Biochemist: The target is a DUF4139 domain-containing protein from an unclassified Chryseobacterium.

Target sequence: MNDKANEKFFSSYQEKTFTYDLIIHNNKKEVITIDIKDQIPLSKDESIKIELLQSDNADVDKEKGFLSWNVKISPSETKKFRVSYKVRYPKDFSLSNLK

Starting nanobody, numbered sequentially: QVQLVESGGGLVQAGGSLRLSCAASGSILRINAMGWYRQAPGKQRELVAAIIGEGIRLYADSVKGRFTISRDNAKNTVYLQMNSLKPGDTAVYYCNLLGLPGSSVRDYWGQGTQVTVSS

Computed backbone of the complex, before any changes:
């Protein structure tokens, strides 16, 4: 059993998914229309890959990682937009998520 | 559009510390992804640490626990604190952006900053 040639480029990777919610509440007594903008990280390094998994119907600019929503929110309404992305990085790297 | 300048290298004895700086100028974005790379003579340039988004930090296992990447948004500067240095850490160290509009790890590399660790 010898598959070392298939692993020459260190194809073993690990992944971590990051998920967060954008929460917006309309405190006014009338409908509002707003633009919501967010950005996910990008990487052009071949060993680090970032994949958008969920953006709740955002317009996505893949070149810049920009997410945008144009939404109407009724009085006293709360809307939530979930963003989820996956980071793939090499097995010989460690990930730390500091606040 | 974005210019990056590495500094802070030097000669240090094994077990010592150095702090590298990567100062950015131009139209830098606060959500940058930045990497520190190193290249020893006769070897390929390798990623050693990265800071991605607001606080995701990656370290090569060879430097984890000894190197710390950090960012000062007020100074538009990314740091690499290098502790417990070993002769094997001797290299030219470079910073580069991982992904932003108008930037690329493949556009060009600066001159870097030399780190030499003597035994």
């Amino acid at each position: 059993m010898n598959d070392k040639a298939n692993e020459k480029f260190f194809s073993s990777y690990q992944e971590k998914t990051f998920t967060y919610d954008l929460i917006i509440h309309n405190n006014k007594k009338e409908v509002i229309t707003i633009d919501i903008k967010d950005q996910i990280p990008l990487s052009k390094d071949e060993s680090i890959k970032i994949e958008l998994l969920q953006s709740d119907n955002a317009d996505v600019d893949k070149e810049k990682g920009f997410l945008s929503w144009n939404v109407k929110i009724s009085p006293s309404e709360t809307k939530k937009f979930r963003v989820s992305y996956k980071v793939r990085y090499p097995k010989d790297f460690s990930l730390s998520n500091l606040k | 559009q974005v210019q990056l300048v590495e500094s802070g290298g030097g000669l240090v004895q094994a077990g010592g510390s150095l702090r590298l700086s990567c100062a950015a100028s131009g139209s830098i974005l606060r959500i940058n992804a930045m990497g520190w790379y190193r290249q020893a003579p006769g070897k390929q340039r390798e990623l050693v640490a990265a800071i991605i988004g607001e606080g995701i930090r990656l370290y090569a296992d060879s430097v984890k626990g000894r190197f710390t990447i950090s960012r000062d948004n007020a100074k538009n500067t990314v740091y690499l604190q290098m502790n417990s240095l070993k002769p094997g850490d001797t290299a030219v160290y470079y910073c580069n952006l991982l992904g932003l509009p108008g930037s690329s790890v493949r556009d060009y590399w600066g001159q870097g900053t030399q780190v030499t660790v003597s035994s």

Structural biologist: Every structure and effect on binding here is computed, not measured.

Biochemist: Is R57T, in CDR2, predicted to harm or help the complex?

Structural biologist: Help, so it carries forward. Thr57 keeps arginine's backbone hydrogen bond with target Ser96 but loses the packing on target Leu98, while binder Ile52 and Leu58 lose target Ile48. These contacts don't explain the gain, though threonine generally suits an extended backbone.

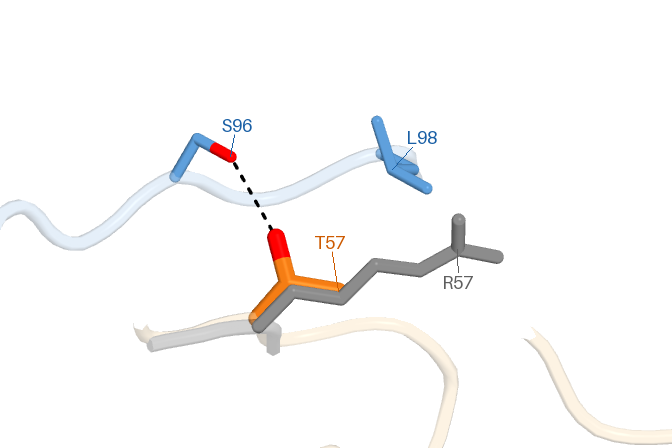
R57T beside target Ser96 and Leu98, with the old side chain gray, the new orange and target residues blue. The close-ups each come from a single predicted structure, whose polar contacts are dashed; some don't hold up in repeat predictions, and the text doesn't count them.

Biochemist: Is the I52T, I56G, Y59H mutant predicted to bind better?

Structural biologist: No, far worse, with no reliable pose. In CDR2, Ile52 rests on target Pro41, Ile56 on target Phe18, Tyr85 and Leu95, and Tyr59 pairs with target Ser94's backbone. Stripping away hydrophobic surface is a plausible cause.

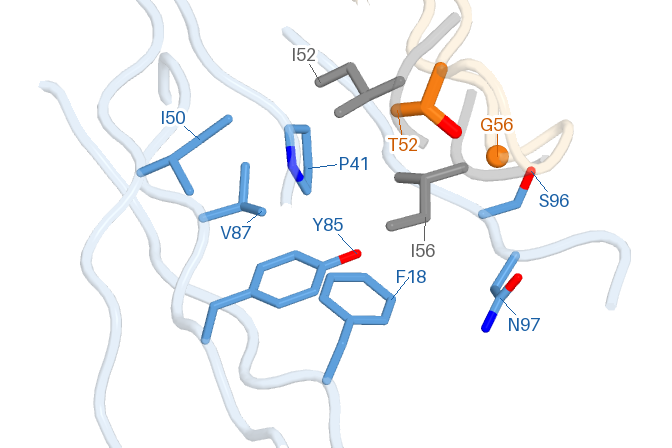
I56G and I52T laid onto the earlier pose, near target Phe18, Pro41 and Tyr85.

Biochemist: Do I31L, I56M and L98F weaken predicted binding?

Structural biologist: Yes, greatly, and the placement becomes uncertain. Ile31 in CDR1 only grazes target Gln39, but Ile56 covers the hydrophobic patch, and Leu98 in CDR3 meets target Ser43, Lys44 and Asp45. All three stay nonpolar, so shape may matter.

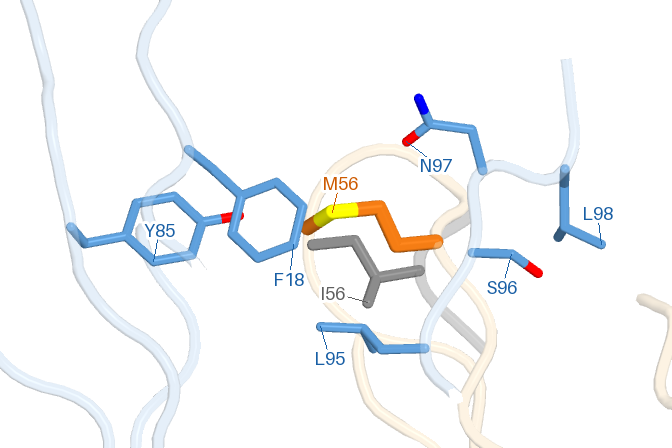
I56M near target Phe18, Tyr85 and Leu95.

Biochemist: Is I56T alone expected to hurt or help?

Structural biologist: Hurt. Thr56 still touches target Phe18 and Leu95, loses Tyr85 and gains a hydrogen bond to Asn97. A small polar side chain is probably a poor cover for this greasy patch, even with that bond.

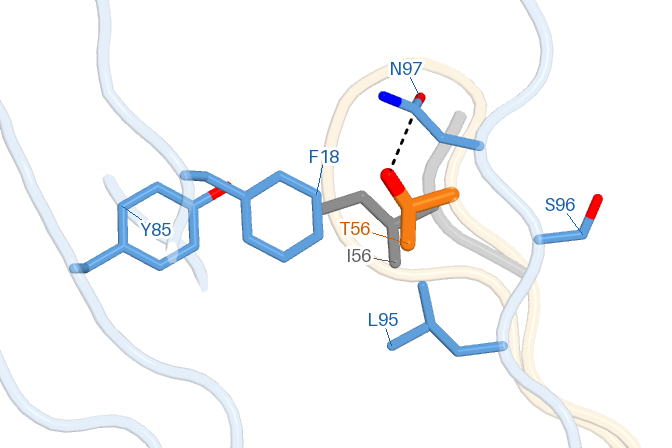
I56T among target Phe18, Tyr85, Leu95 and Asn97.

Biochemist: Do I31H, N32L and L98I make a better predicted binder?

Structural biologist: No, a far worse one, without a dependable pose. Binder Ile31 and Asn32 lie lightly against the stretch from target Gln39 to Leu42, and binder Leu98 shares a backbone bond with target Lys44. No single culprit stands out.

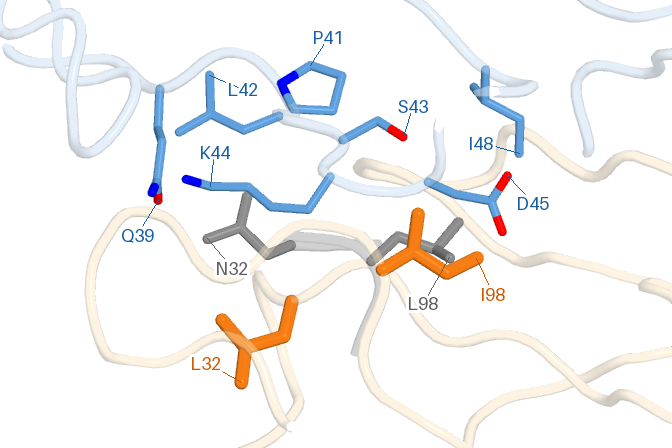
L98I and N32L along target Gln39 and Pro41 to Asp45.

Biochemist: Is binding expected to weaken with N32H, G102K and D107R?

Structural biologist: Yes, sharply, and no trustworthy complex emerges. Besides altering Asn32, they change CDR3, where Gly102 brushes target Glu63 and Lys64 and Asp107 has no lasting contact. Added positive charge might be unwelcome near the target's lysines.

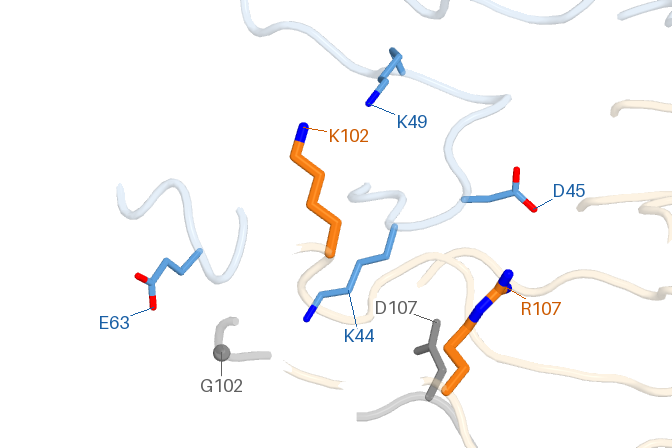
G102K and D107R laid onto the earlier pose, near target Lys44 and Glu63.

Biochemist: Are G53Y, G55L and L58I harmful or helpful in the model?

Structural biologist: Very harmful, leaving the pose unresolved. In CDR2, Gly53 skims target Pro41, Gly55 pairs with target Leu98's backbone, and Leu58 sits against target Tyr89 and Leu95. Crowding at position 53 or altered branching at 58 could be responsible.

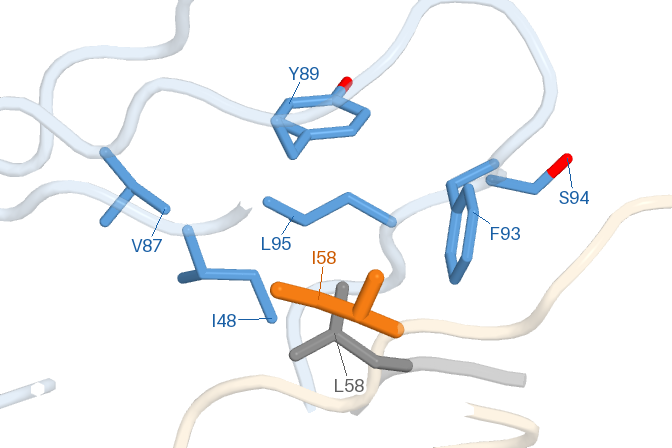
L58I near target Ile48, Tyr89 and Leu95.

Biochemist: Is the I31V, G55A, T57E mutant the better predicted binder?

Structural biologist: No, it is far worse. Val31 leaves target Gln39, Ala55 trades the backbone bond with target Leu98 for packing on Leu98 and Lys99, and Glu57 keeps the bond to target Ser96. Shortened backbone pairing may contribute.

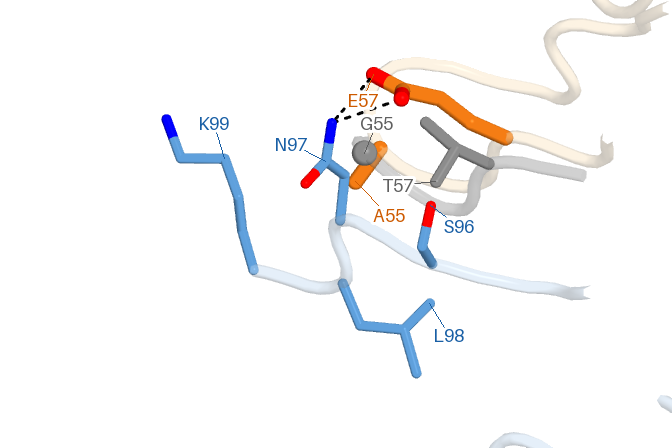
T57E and G55A beside target Ser96 to Lys99.

Biochemist: Do I52T, G102Q and S103N lower the predicted affinity?

Structural biologist: Yes, steeply, with no convincing pose. Binder Gly102 and Ser103 hardly reach target Glu63, whereas Ile52 lies on target Pro41. Both mutants containing Thr52 fare badly, suggesting a nonpolar preference, but neither isolates it.

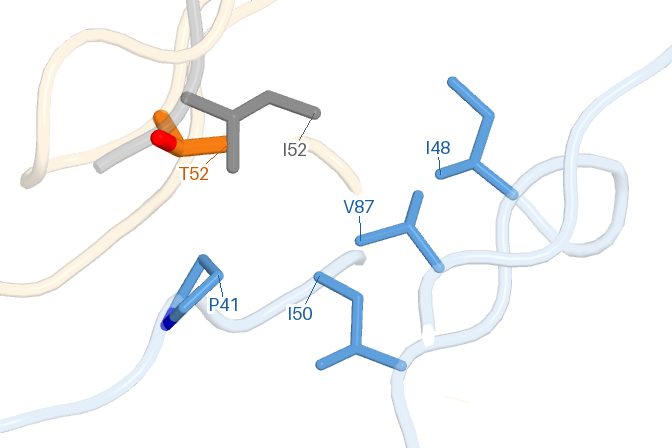
I52T near target Pro41 and Ile48.

Biochemist: Should L98Y, G99W and P101D, in CDR3, harm or help?

Structural biologist: Neither; the prediction is roughly level, and they aren't kept. Tyr98 lies against target Leu42 and Lys44, giving up leucine's backbone bond and its contacts with Ser43 and Asp45. Trp99 and Asp101 lose their predecessors' faint contacts. Binder Arg30 gains a hydrogen bond to target Gln39 and Asn32 settles on target Leu42, perhaps compensating.

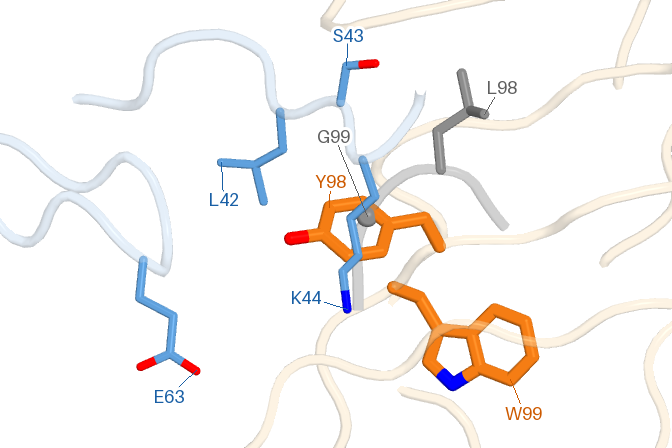
L98Y and G99W near target Leu42 to Lys44, with the old binder laid onto the new pose.

Biochemist: Is the A33T, I56L, S103G mutant predicted to bind better?

Structural biologist: Yes, and it becomes the best design so far. In CDR1, Thr33 hydrogen-bonds to the backbone of target Leu42, which alanine only grazes, and Asn32 now bonds to target Ile40's backbone. Gly103 makes no stable contact. Leu56 holds target Phe18 and Leu95 without Tyr85, so Thr56's problem probably isn't losing Tyr85. The new CDR1 bonds may help, but the credit is shared.

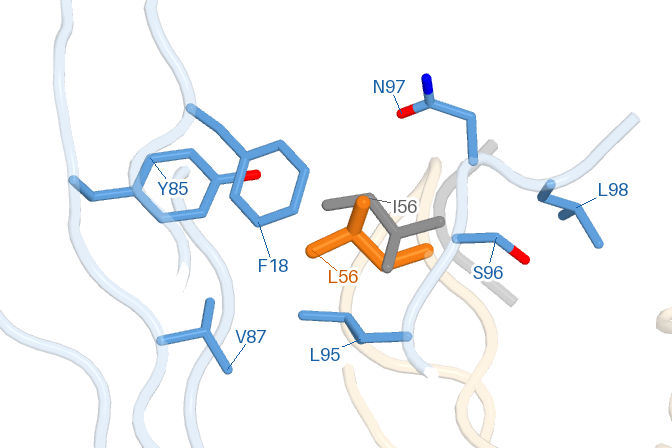
I56L near target Phe18, Tyr85 and Leu95.

Biochemist: Do T33N, Y59Q and D107W make a weaker predicted binder?

Structural biologist: Yes, much weaker, with no credible placement. They replace Thr33, bonded to target Leu42; Tyr59, paired with target Ser94; and Asp107, which now forms a salt bridge with target Lys44. Any of these could matter.

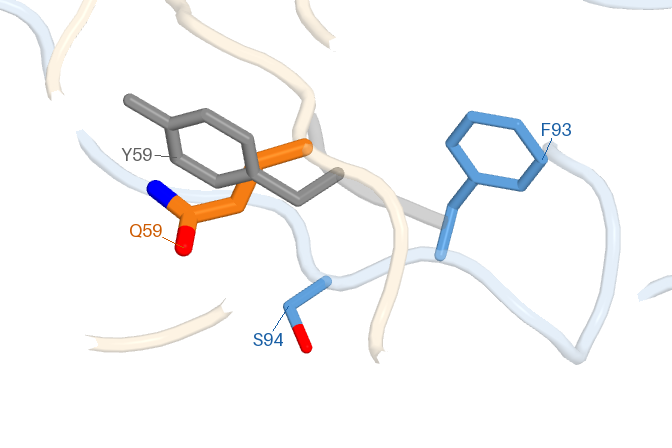
Y59Q beside target Phe93 and Ser94.

Biochemist: Are N32P, L58M and R106Y expected to harm or help?

Structural biologist: Harm, severely, and the pose moves. Pro32 loses asparagine's hydrogen bonds to the backbone of target Ile40 and Leu42, and proline has no donor to offer. Tyr106 loses arginine's bond with target Lys44. Met58 retains all of leucine's partners, target Ile48, Tyr89, Phe93 and Leu95, so I suspect the other two.

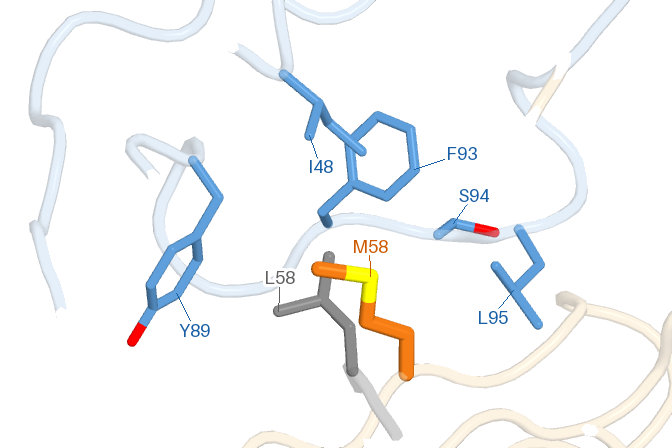
L58M among target Ile48, Tyr89, Phe93 and Leu95.

Biochemist: Do I52L, G55V and P101W give a better predicted binder?

Structural biologist: Yes, this is now the best design so far. Leu52 keeps target Ile48 but releases Pro41, Val55 preserves the backbone bond with target Leu98, and Trp101 gives up proline's contact with target Phe66. Meanwhile, binder Asn32 gains a hydrogen bond to target Gln39, and binder Leu98 gains target Leu42 and Ser43. The benefit may be indirect, and Val55 shows that this position needn't be glycine.

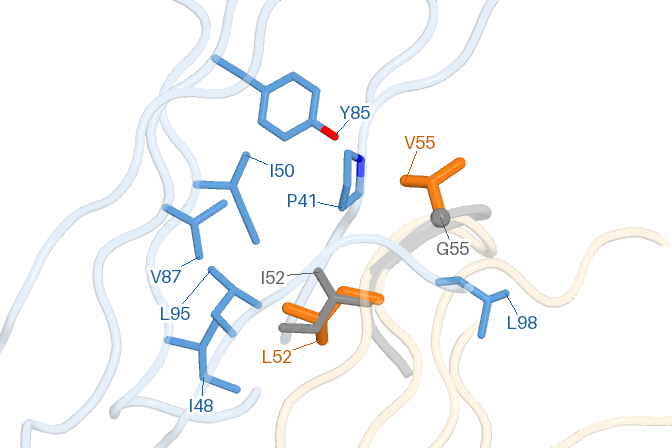
I52L and G55V near target Pro41, Ile48 and Leu98.

Biochemist: Does D107V weaken the modelled binding?

Structural biologist: No, it is about unchanged, so Asp107 stays. The aspartate now only brushes target Lys44. Valine presses against that lysine, but binder Val105 loses its contacts with target Leu42 and Lys44, possibly cancelling any gain.

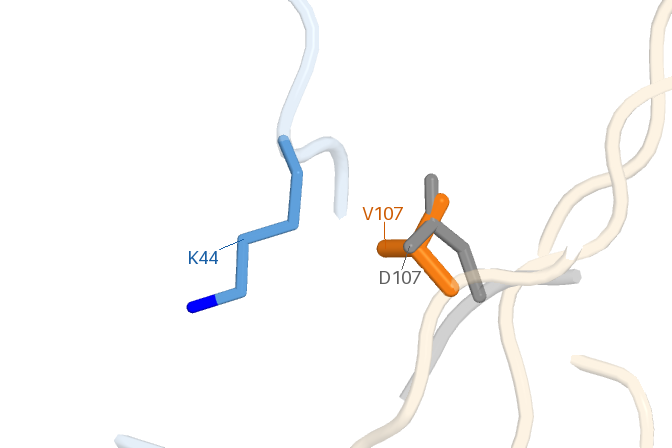
D107V beside target Lys44.

Biochemist: Is L52R predicted to be harmful or helpful?

Structural biologist: Very harmful, and no reliable pose is found. Leu52 nestles against target Ile48, and a long, charged arginine probably suits that nonpolar spot poorly.

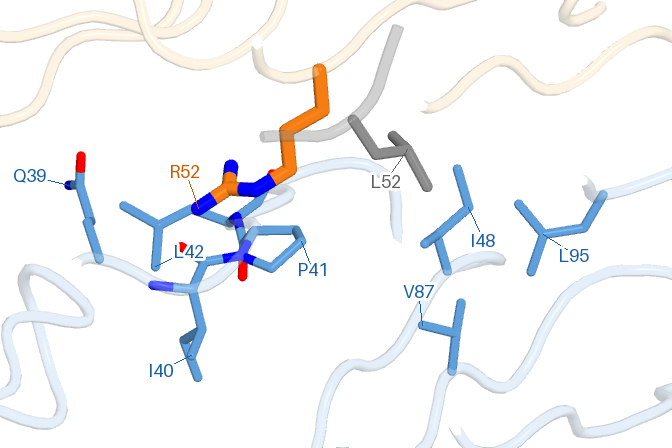
L52R laid onto the earlier pose, near target Pro41, Ile48 and Val87.

Biochemist: Is the T57E, L98E, V105D mutant expected to bind better?

Structural biologist: No, worse. Glu57 keeps the backbone pairing with target Ser96 but loses threonine's additional hydrogen bond. Glu98 bonds to target Ser43 and Lys44 yet leaves Leu42. Asp105 loses valine's packing on target Leu42 and Lys64, and binder Asn32 also stops packing on Leu42. Uncovering that leucine likely outweighs the new polar contacts.

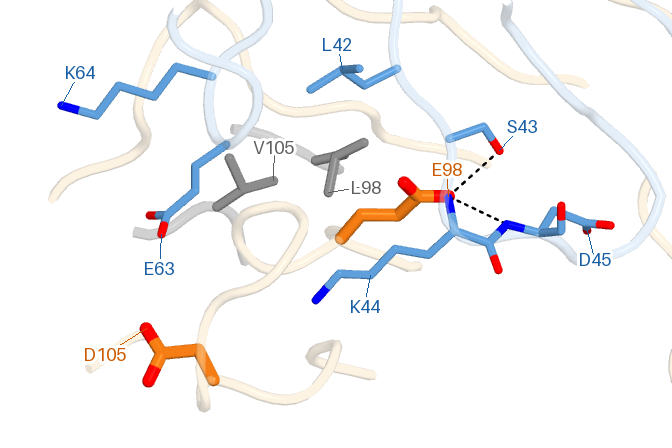
L98E and V105D near target Leu42, Ser43, Lys44 and Lys64.

Biochemist: Which design comes out best overall?

Structural biologist: The one carrying A33T, I52L, G55V, I56L, R57T, P101W and S103G. It has a confidently modelled interface and is predicted to bind far better than the start.

Its sequence is: QVQLVESGGGLVQAGGSLRLSCAASGSILRINTMGWYRQAPGKQRELVAAILGEVLTLYADSVKGRFTISRDNAKNTVYLQMNSLKPGDTAVYYCNLLGLWGGSVRDYWGQGTQVTVSS

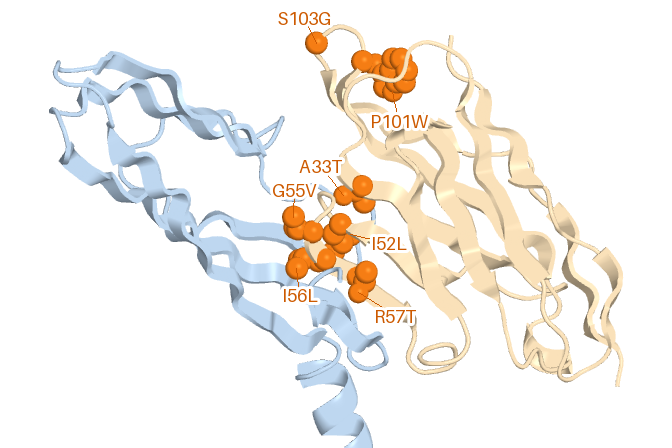
The final complex, target pale blue and binder pale orange, with changed side chains as orange spheres.

Biochemist: What does this target want from a binder?

Structural biologist: The predictions favor backbone pairing from binder positions 55, 57, 59 and 61 to target Leu98, Ser96, Ser94 and Asp92, with threonine at 57. Alongside it, they favor hydrophobic side chains: binder Leu52 on target Ile48, Leu56 on Phe18 and Leu95, and Leu58 on Ile48, Tyr89, Phe93 and Leu95.

Around target Leu42, they favor small hydrogen-bonding residues, binder Asn32 and Thr33, with nonpolar cover from binder Leu98 and Val105. Framework Tyr37 adds a hydrogen bond to target Asp45.

They disfavor arginine at binder position 52 and threonine at 56. Proline at 32 and acidic residues at 57, 98 and 105 also look worth avoiding, though those appear only alongside other replacements.